The target is ribonuclease H.

Target sequence: MTYLRMKVFHAYTDGSCAPNPGRGGWAWVIYYSMQYGVLRFRDCGGKQKSTNNEMELTAMLELLKFLRKENESYKVIIHSDSEYVLKGLVDGGNGLVGEYPRGRCHEWKKNEWKTKNGERANKLLWQKTCRECERCYKDRINLELAWVKGHSNDEGNELADTLAKQARPK

Starting binder sequence: MKRKRKLFTITIYSKDGEELLTITVPNMTMETGVRIFEAVVDLLEKLGLDDPVIVEIVVRREDDDD

Modelled complex:
């Protein structure tokens, strides 16, 4: 009964870099809907020299940094079409995000973020993102990651895409 | 030089996309945003203005402070 009163938010992330590599932009959007209205949070930013994967991960990191501990726990369903981000955050596919010690980023942490070719790409961003997932879990923020097929008719996915593209520097 | 703080722009739109109110506040959380949203919806219902609204909260960058 009480559990059904937990607020559920829908978040969307996107990163854009065209050409890739090149000028990049990232965005996230959070939706909360009621019968007579919609609450929407959003943020975006740009970077002169980046990649699609860096921008997708940056969007996720900035989203997680926005999520704060509240008096009541809440749930955020994060919609992403980035296999790159998903592989680092979930255990073997779609599932809960931020459950310690879940996701391949914890394995990468055990390997000191190294590959046979040197340091893992985007090491600093992954370190920060992994830590923010752990903080969300400890703060009783229920994170769930849902894969979104690209070019879906989801308004949230479309807005995040537009914001990320518009955030690219000229 | 002023103290740096995170600012947020809150905009309320009508169902037709008309901007009705814009304010800037410090220190926004999701909980506070929901409370503002619920208060706005509740007030409009009590006034007989049942048309849906959009409450949008945008994180303000440091560059936007210039």
């Amino acid at each position: 009964m009480t559990y059904l009163r937990m607020k559920v938010f829908h978040a969307y992330t996107d990163g854009s870099c065209a050409p890739n590599p090149g000028r990049g932009g990232w965005a996230w959007v959070i939706y909360y809907s009621m019968q007579y209205g919609v609450l929407r949070f959003r943020d975006c930013g740009g970077k002169q020299k980046s990649t699609n994967n860096e921008m997708e991960l940056t969007a996720m990191l900035e989203l997680l940094k926005f999520l704060r501990k509240e008096n009541e726990s809440y749930k955020v369903i994060i919609h992403s079409d980035s296999e790159y981000v998903l592989k680092g955050l979930v255990d073997g596919g779609n599932g809960l995000v931020g459950e310690y010690p879940r996701g391949r980023c914890h394995e990468w942490k055990k390997n000191e973020w190294k590959t046979k070719n040197g340091e893992r790409a985007n090491k600093l961003l992954w370190q920060k993102t992994c830590r923010e997932c752990e903080r969300c879990y400890k703060d009783r923020i229920n994170l769930e990651l849902a894969w979104v097929k690209g070019h879906s008719n989801d308004e949230g996915n479309e807005l995040a895409d537009t914001l990320a593209k518009q955030a690219r520097p000229k | 030089m002023k103290r740096k703080r995170k600012l947020f722009t809150i905009t309320i739109y009508s169902k037709d996309g008309e901007e009705l109110l814009t304010i800037t506040v410090p220190n926004m959380t999701m909980e506070t945003g929901v409370r503002i949203f619920e208060a706005v919806v509740d007030l409009l219902e009590k006034l007989g203005l049942d048309d849906p609204v959009i409450v949008e909260i945008v994180v303000r960058r440091e560059d936007d402070d210039d």

No experiment supports the structures or binding outcomes described here; all are computed predictions.

The first round makes the replacements V58D/V59D in the binder's third strand, and the modelled interface deteriorates sharply. In the parent sequence, V58 lies against target R42, while V59 touches target W28, D43 and F66. The new D58 forms a salt bridge with R42. D59 keeps the backbone hydrogen bond to R42, but it loses both aromatic neighbours and sets its carboxylate beside that of D43. Binder R61 also loses its salt bridge to D43. Repulsion and lost hydrophobic contact plausibly outweigh the new ion pair, although the cost cannot be divided between the two replacements.

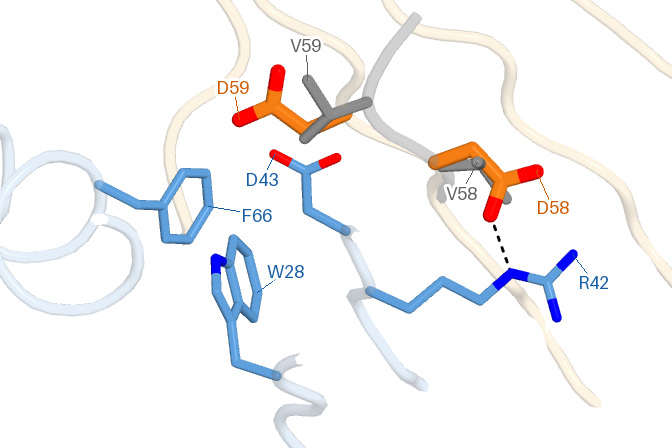
Binder V58D/V59D beside target W28, R42, D43 and F66, with old side chains in gray, new ones in orange and target residues in blue. These views use one predicted model apiece and draw its polar contacts as dashes; the text counts only contacts that most of the models share.

With V55H, in the same strand, the design ranks far lower. Binder V55 makes backbone hydrogen bonds to target V38 and R40 and rests its side chain on L39, so it helps join the binder's sheet to a target strand. H55 only grazes target Y36, G37 and V38, and binder V53 loses its own backbone bonds to Y36 and V38. Valine is compact and favors strand geometry, and a larger, polar ring seems unable to take its place without disturbing the pairing.

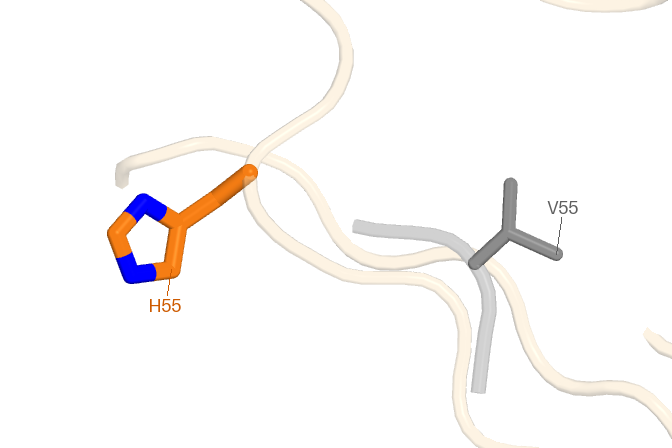
Binder V55H, with the old binder laid onto the new pose and no target residue near enough to be drawn.

The pair G33E/E56R underperforms severely in silico. In the parent sequence, G33 of the binder's helix lightly touches target L39 and F41, and E56 forms salt bridges with target R40 and R42. The variant cannot be placed reliably on the target, so its contacts are unknown. Either replacement could be responsible: one brings a charge toward a hydrophobic surface, and the other swaps the partner of the target's arginines for yet another arginine.

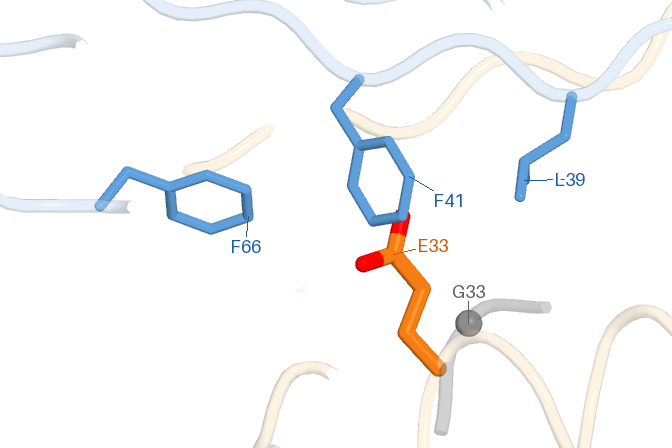
Binder G33E, with the variant laid onto the earlier design's pose, near target L39, F41 and F66.

E45R, in the binder's helix, leaves the ranking essentially unchanged. The glutamate has no lasting contact with the target, whereas the arginine reaches Y36 in a target loop. Arginine can lie favorably against an aromatic ring, but here the added contact brings no clear predicted benefit. The starting design remains the parent sequence.

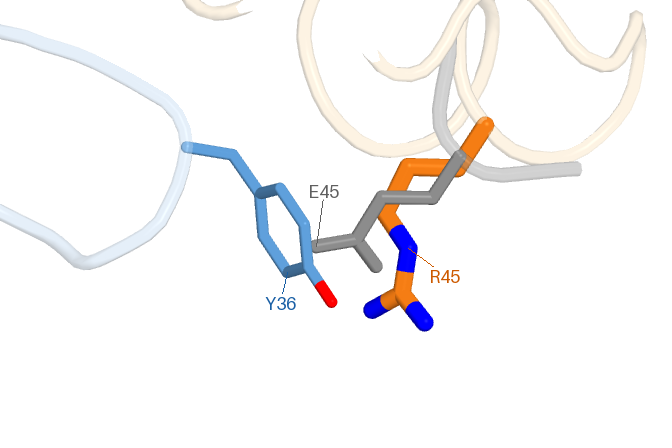
Binder E45R beside target Y36.

K6W, in the binder's first strand, is predicted to destabilize the complex greatly. The lysine makes no persistent contact with the target, and the tryptophan merely brushes target K65 and R68. Binder R61 now sits near the like charge of K65. A large aromatic group that finds no pocket may offer little in return for its bulk, but these small differences do not explain so large a loss.

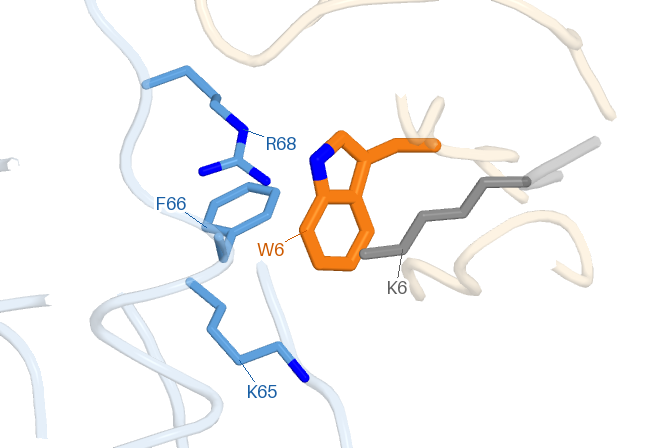
Binder K6W near target K65, F66 and R68.

The next round tries V55Q, and the modelled interface deteriorates badly. Like histidine, glutamine gives up the valine's backbone bonds to target V38 and R40 and its contact with L39, and binder V53 again comes unpaired. Binder I57, which normally bonds to R40 and R42, acquires a backbone bond to V38, suggesting that the strands have slipped out of register. Two different polar side chains thus point to the same need for a compact, nonpolar residue at position 55.

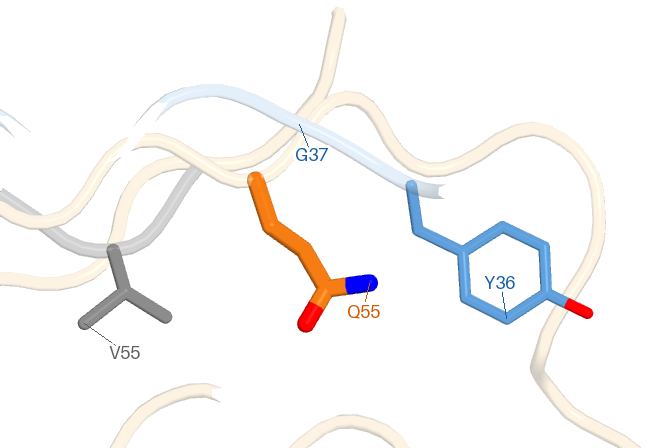
Binder V55Q, with the old binder laid onto the new pose, near target Y36 and G37.

With E56D, the design ranks higher. Aspartate keeps the glutamate's salt bridges to target R40 and R42, using a side chain that is shorter by one methylene group. Elsewhere, binder M28 gains contact with target F41, while binder E38 loses target M34 and binder V59 loses target W28. A less flexible acid may hold its charge between the arginines at a lower entropic cost, though the contacts alone do not establish this. E56D is carried forward in the new parent sequence.

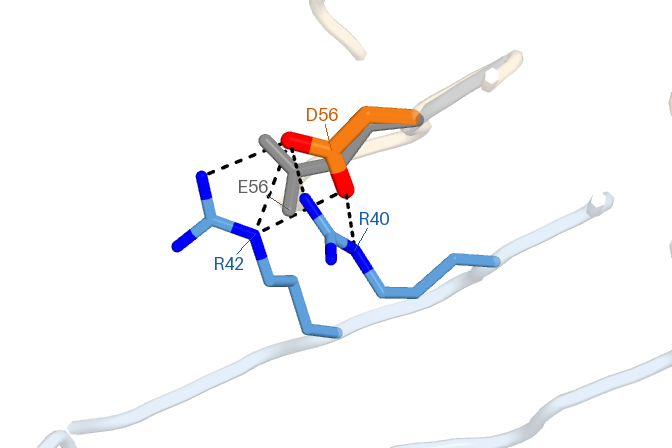
Binder E56D beside target R40 and R42.

The combination M30N/D50A is expected to hurt binding. In the parent sequence, M30 extends from the binder's helix into a hydrophobic patch formed by target F9, F41, F66, L67, Y74 and V76, and it makes a backbone hydrogen bond to E70. N30 retains only F9 and Y74. In a binder loop, A50 loses the aspartate's faint contact with target Y36. A polar amide in a nonpolar patch is the likelier cause, but neither replacement is tested alone.

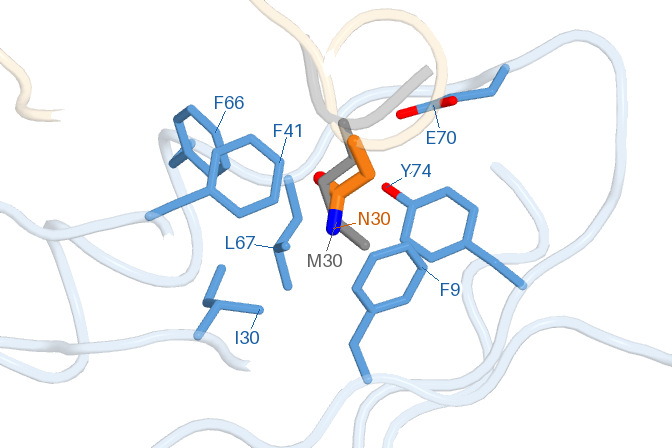
Binder M30N among target F9, I30, F41, F66, L67, E70 and Y74.

K6R underperforms the parent sequence in silico, despite preserving the positive charge. Binder K6 makes glancing contact with target E62 in this background, and R6 has no stable partner. Binder F8 and V59 gain contact with target F66 and W28, respectively, so the contacts give no clear reason for the decline. Lysine remains preferred to both alternatives tried here.

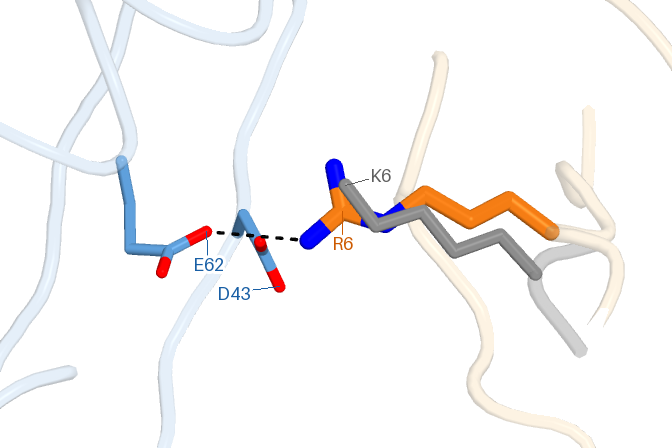
Binder K6R near target D43 and E62.

I57L, in the binder's third strand, is predicted to destabilize the complex severely. Leucine touches target L39 and F41 and keeps the backbone bonds to R40 and R42, just as isoleucine does, so the contacts do not account for the result. The difference may lie in shape. Isoleucine branches at the beta carbon, which suits an extended strand, while leucine branches farther out and fills space differently. Equal size and similar hydrophobicity need not make two residues interchangeable.

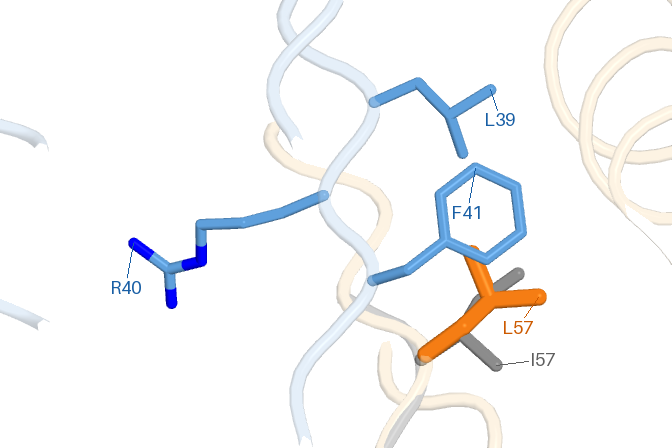
Binder I57L beside target L39, R40 and F41.

After M30V, the design ranks about level with the parent sequence. Valine keeps target F9, F41 and Y74 and the backbone bond to E70, but falls short of F66, L67 and V76. Binder F8 and M28 now touch F66, which may compensate. Compared with the asparagine variant, this suggests that nonpolar character matters more than length at position 30. The methionine is retained.

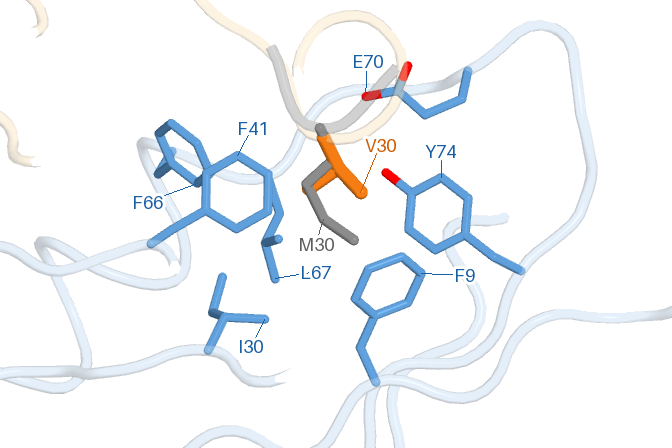
Binder M30V among target F9, I30, F41, F66, L67, E70 and Y74.

Under G33A/V58D, the modelled interface deteriorates steeply. The alanine's methyl group meets target F41, which the glycine only skims, while binder M28 loses F41 and binder V34 loses target L39. Even this small addition may push the helix away from the target strand. D58 trades the valine's nonpolar contact with target R42 for a salt bridge, and aspartate is also a poorer strand former. Either replacement could carry the penalty, and for a second time the ion pair at position 58 fails to rescue a variant.

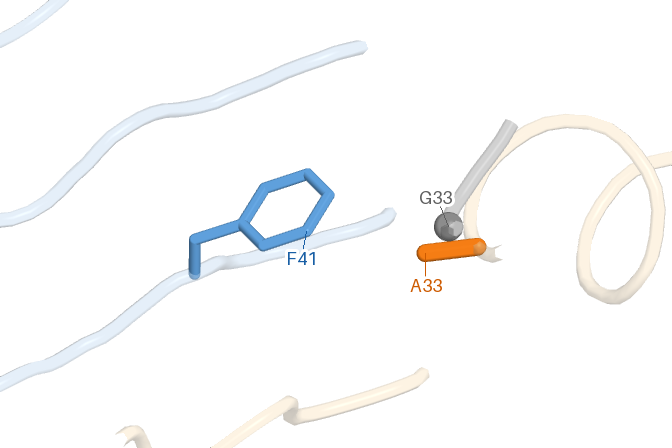
Binder G33A beside target F41.

The variant E45R/I54T outperforms the parent sequence in silico. R45 again reaches target Y36, which the glutamate does not. T54, like the isoleucine before it, only lightly touches target V38 and R40, and binder V59 regains target W28. Threonine preserves beta branching while adding polarity, which may suit a strand position that is little buried by the target. E45R alone made no clear difference, but that was before E56D, so the gain cannot be assigned securely to either replacement. Both enter the parent sequence.

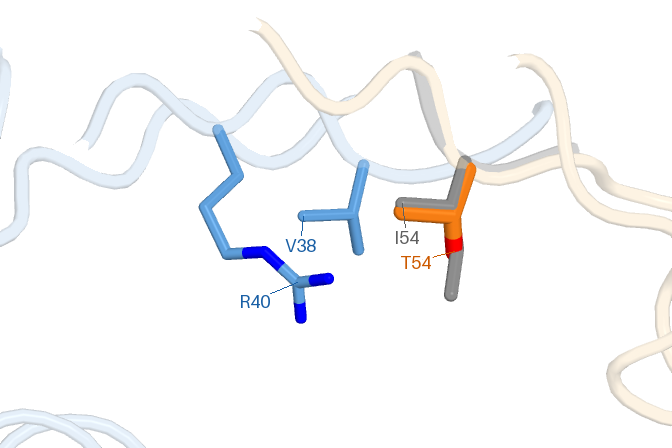
Binder I54T near target V38 and R40.

E31M, in the binder's helix, is expected neither to help nor to hurt appreciably. The glutamate sits near the like charge of target E70 but donates nothing to the neighbouring hydrophobic patch, and it hydrogen bonds to the backbone of N71. Methionine removes the repulsion, spreads over target K7, F9, E70, E72 and Y74, and makes a backbone bond to E70. Losing the N71 bond may offset these gains. A broader contact surface does not by itself lift the ranking, and E31 stays.

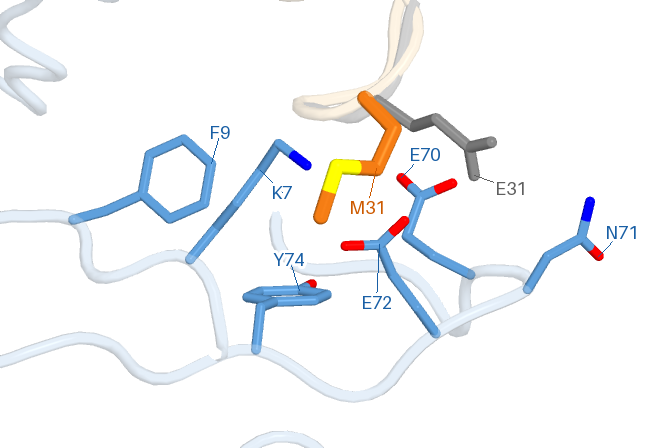
Binder E31M among target K7, F9, E70, N71, E72 and Y74.

With G33W, the design ranks much lower. The indole lies against target F41, and binder M28 loses its contact with that ring. Binder E38 gains a salt bridge to target K7 and a hydrogen bond to Y32, which hints that the helix has shifted to make room. This round isolates position 33, and it agrees with the glutamate and alanine variants in suggesting little space for a side chain there.

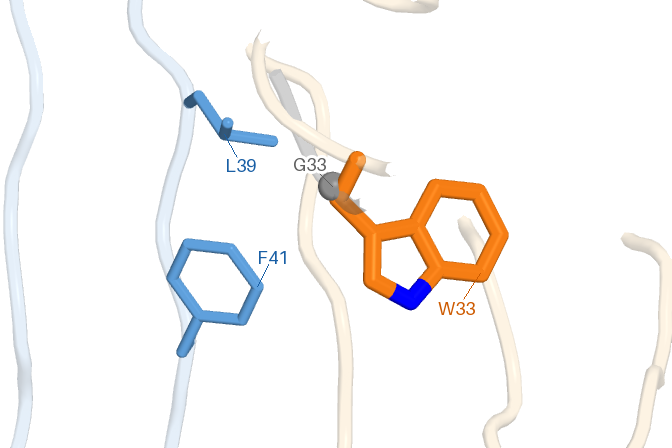
Binder G33W beside target L39 and F41.

F37L/P52R leaves the predicted stability of the complex about the same. In the binder's helix, leucine covers the same target residues as phenylalanine: M34, G37, V38 and L39. R52 makes fuller contact with target Y36 than the proline does, and binder K6 gains a salt bridge to target E62 while approaching the like charge of K65. An aromatic ring appears dispensable at position 37, at least alongside R52. Neither replacement is kept.

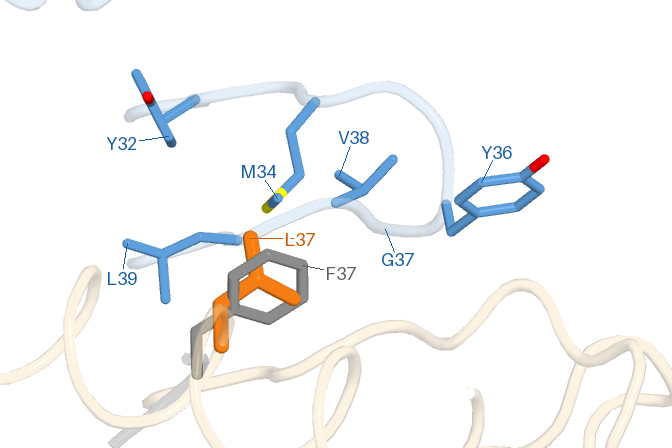
Binder F37L among target Y32, M34, Y36, G37, V38 and L39.

The best design overall carries E45R/I54T/E56D. It ranks far higher than the starting design, and its interface is predicted with confidence.

Final binder sequence: MKRKRKLFTITIYSKDGEELLTITVPNMTMETGVRIFEAVVDLLRKLGLDDPVTVDIVVRREDDDD

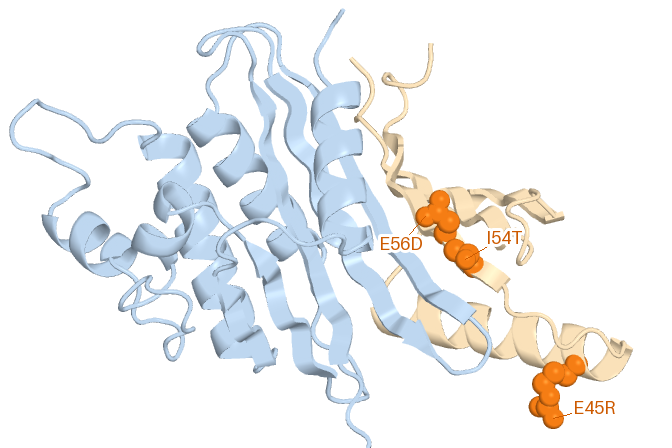
The final complex, with the target in pale blue, the binder in pale orange and the side chains that differ from the start as orange spheres.

The predictions favor a binder that extends the target's sheet, with binder V53, V55, I57 and V59 making backbone hydrogen bonds along target Y36 to R42. The side chains facing target L39 and F41 are best kept nonpolar and beta-branched, as V55 and I57 are. On the strand's other face, the models prefer aspartate at binder position 56 to meet target R40 and R42, with valine at 58 and threonine accepted at 54. Binder R61 pairs with target D43 and E62.

In the binder's helix, the predictions favor nonpolar residues at 30, 34 and 37 to cover target F9, L39, F41, Y74 and M34, with some freedom of size at 30 and 37. Glycine is preferred at 33, and V41 and R45 lie against target Y36. They disfavor polar residues at binder position 55, leucine at 57, bulk at 33 and the tested substitutes for K6. Variants with aspartate at 58 or 59, arginine at 56 or asparagine at 30 also rank lower, although each of these is seen only together with another replacement.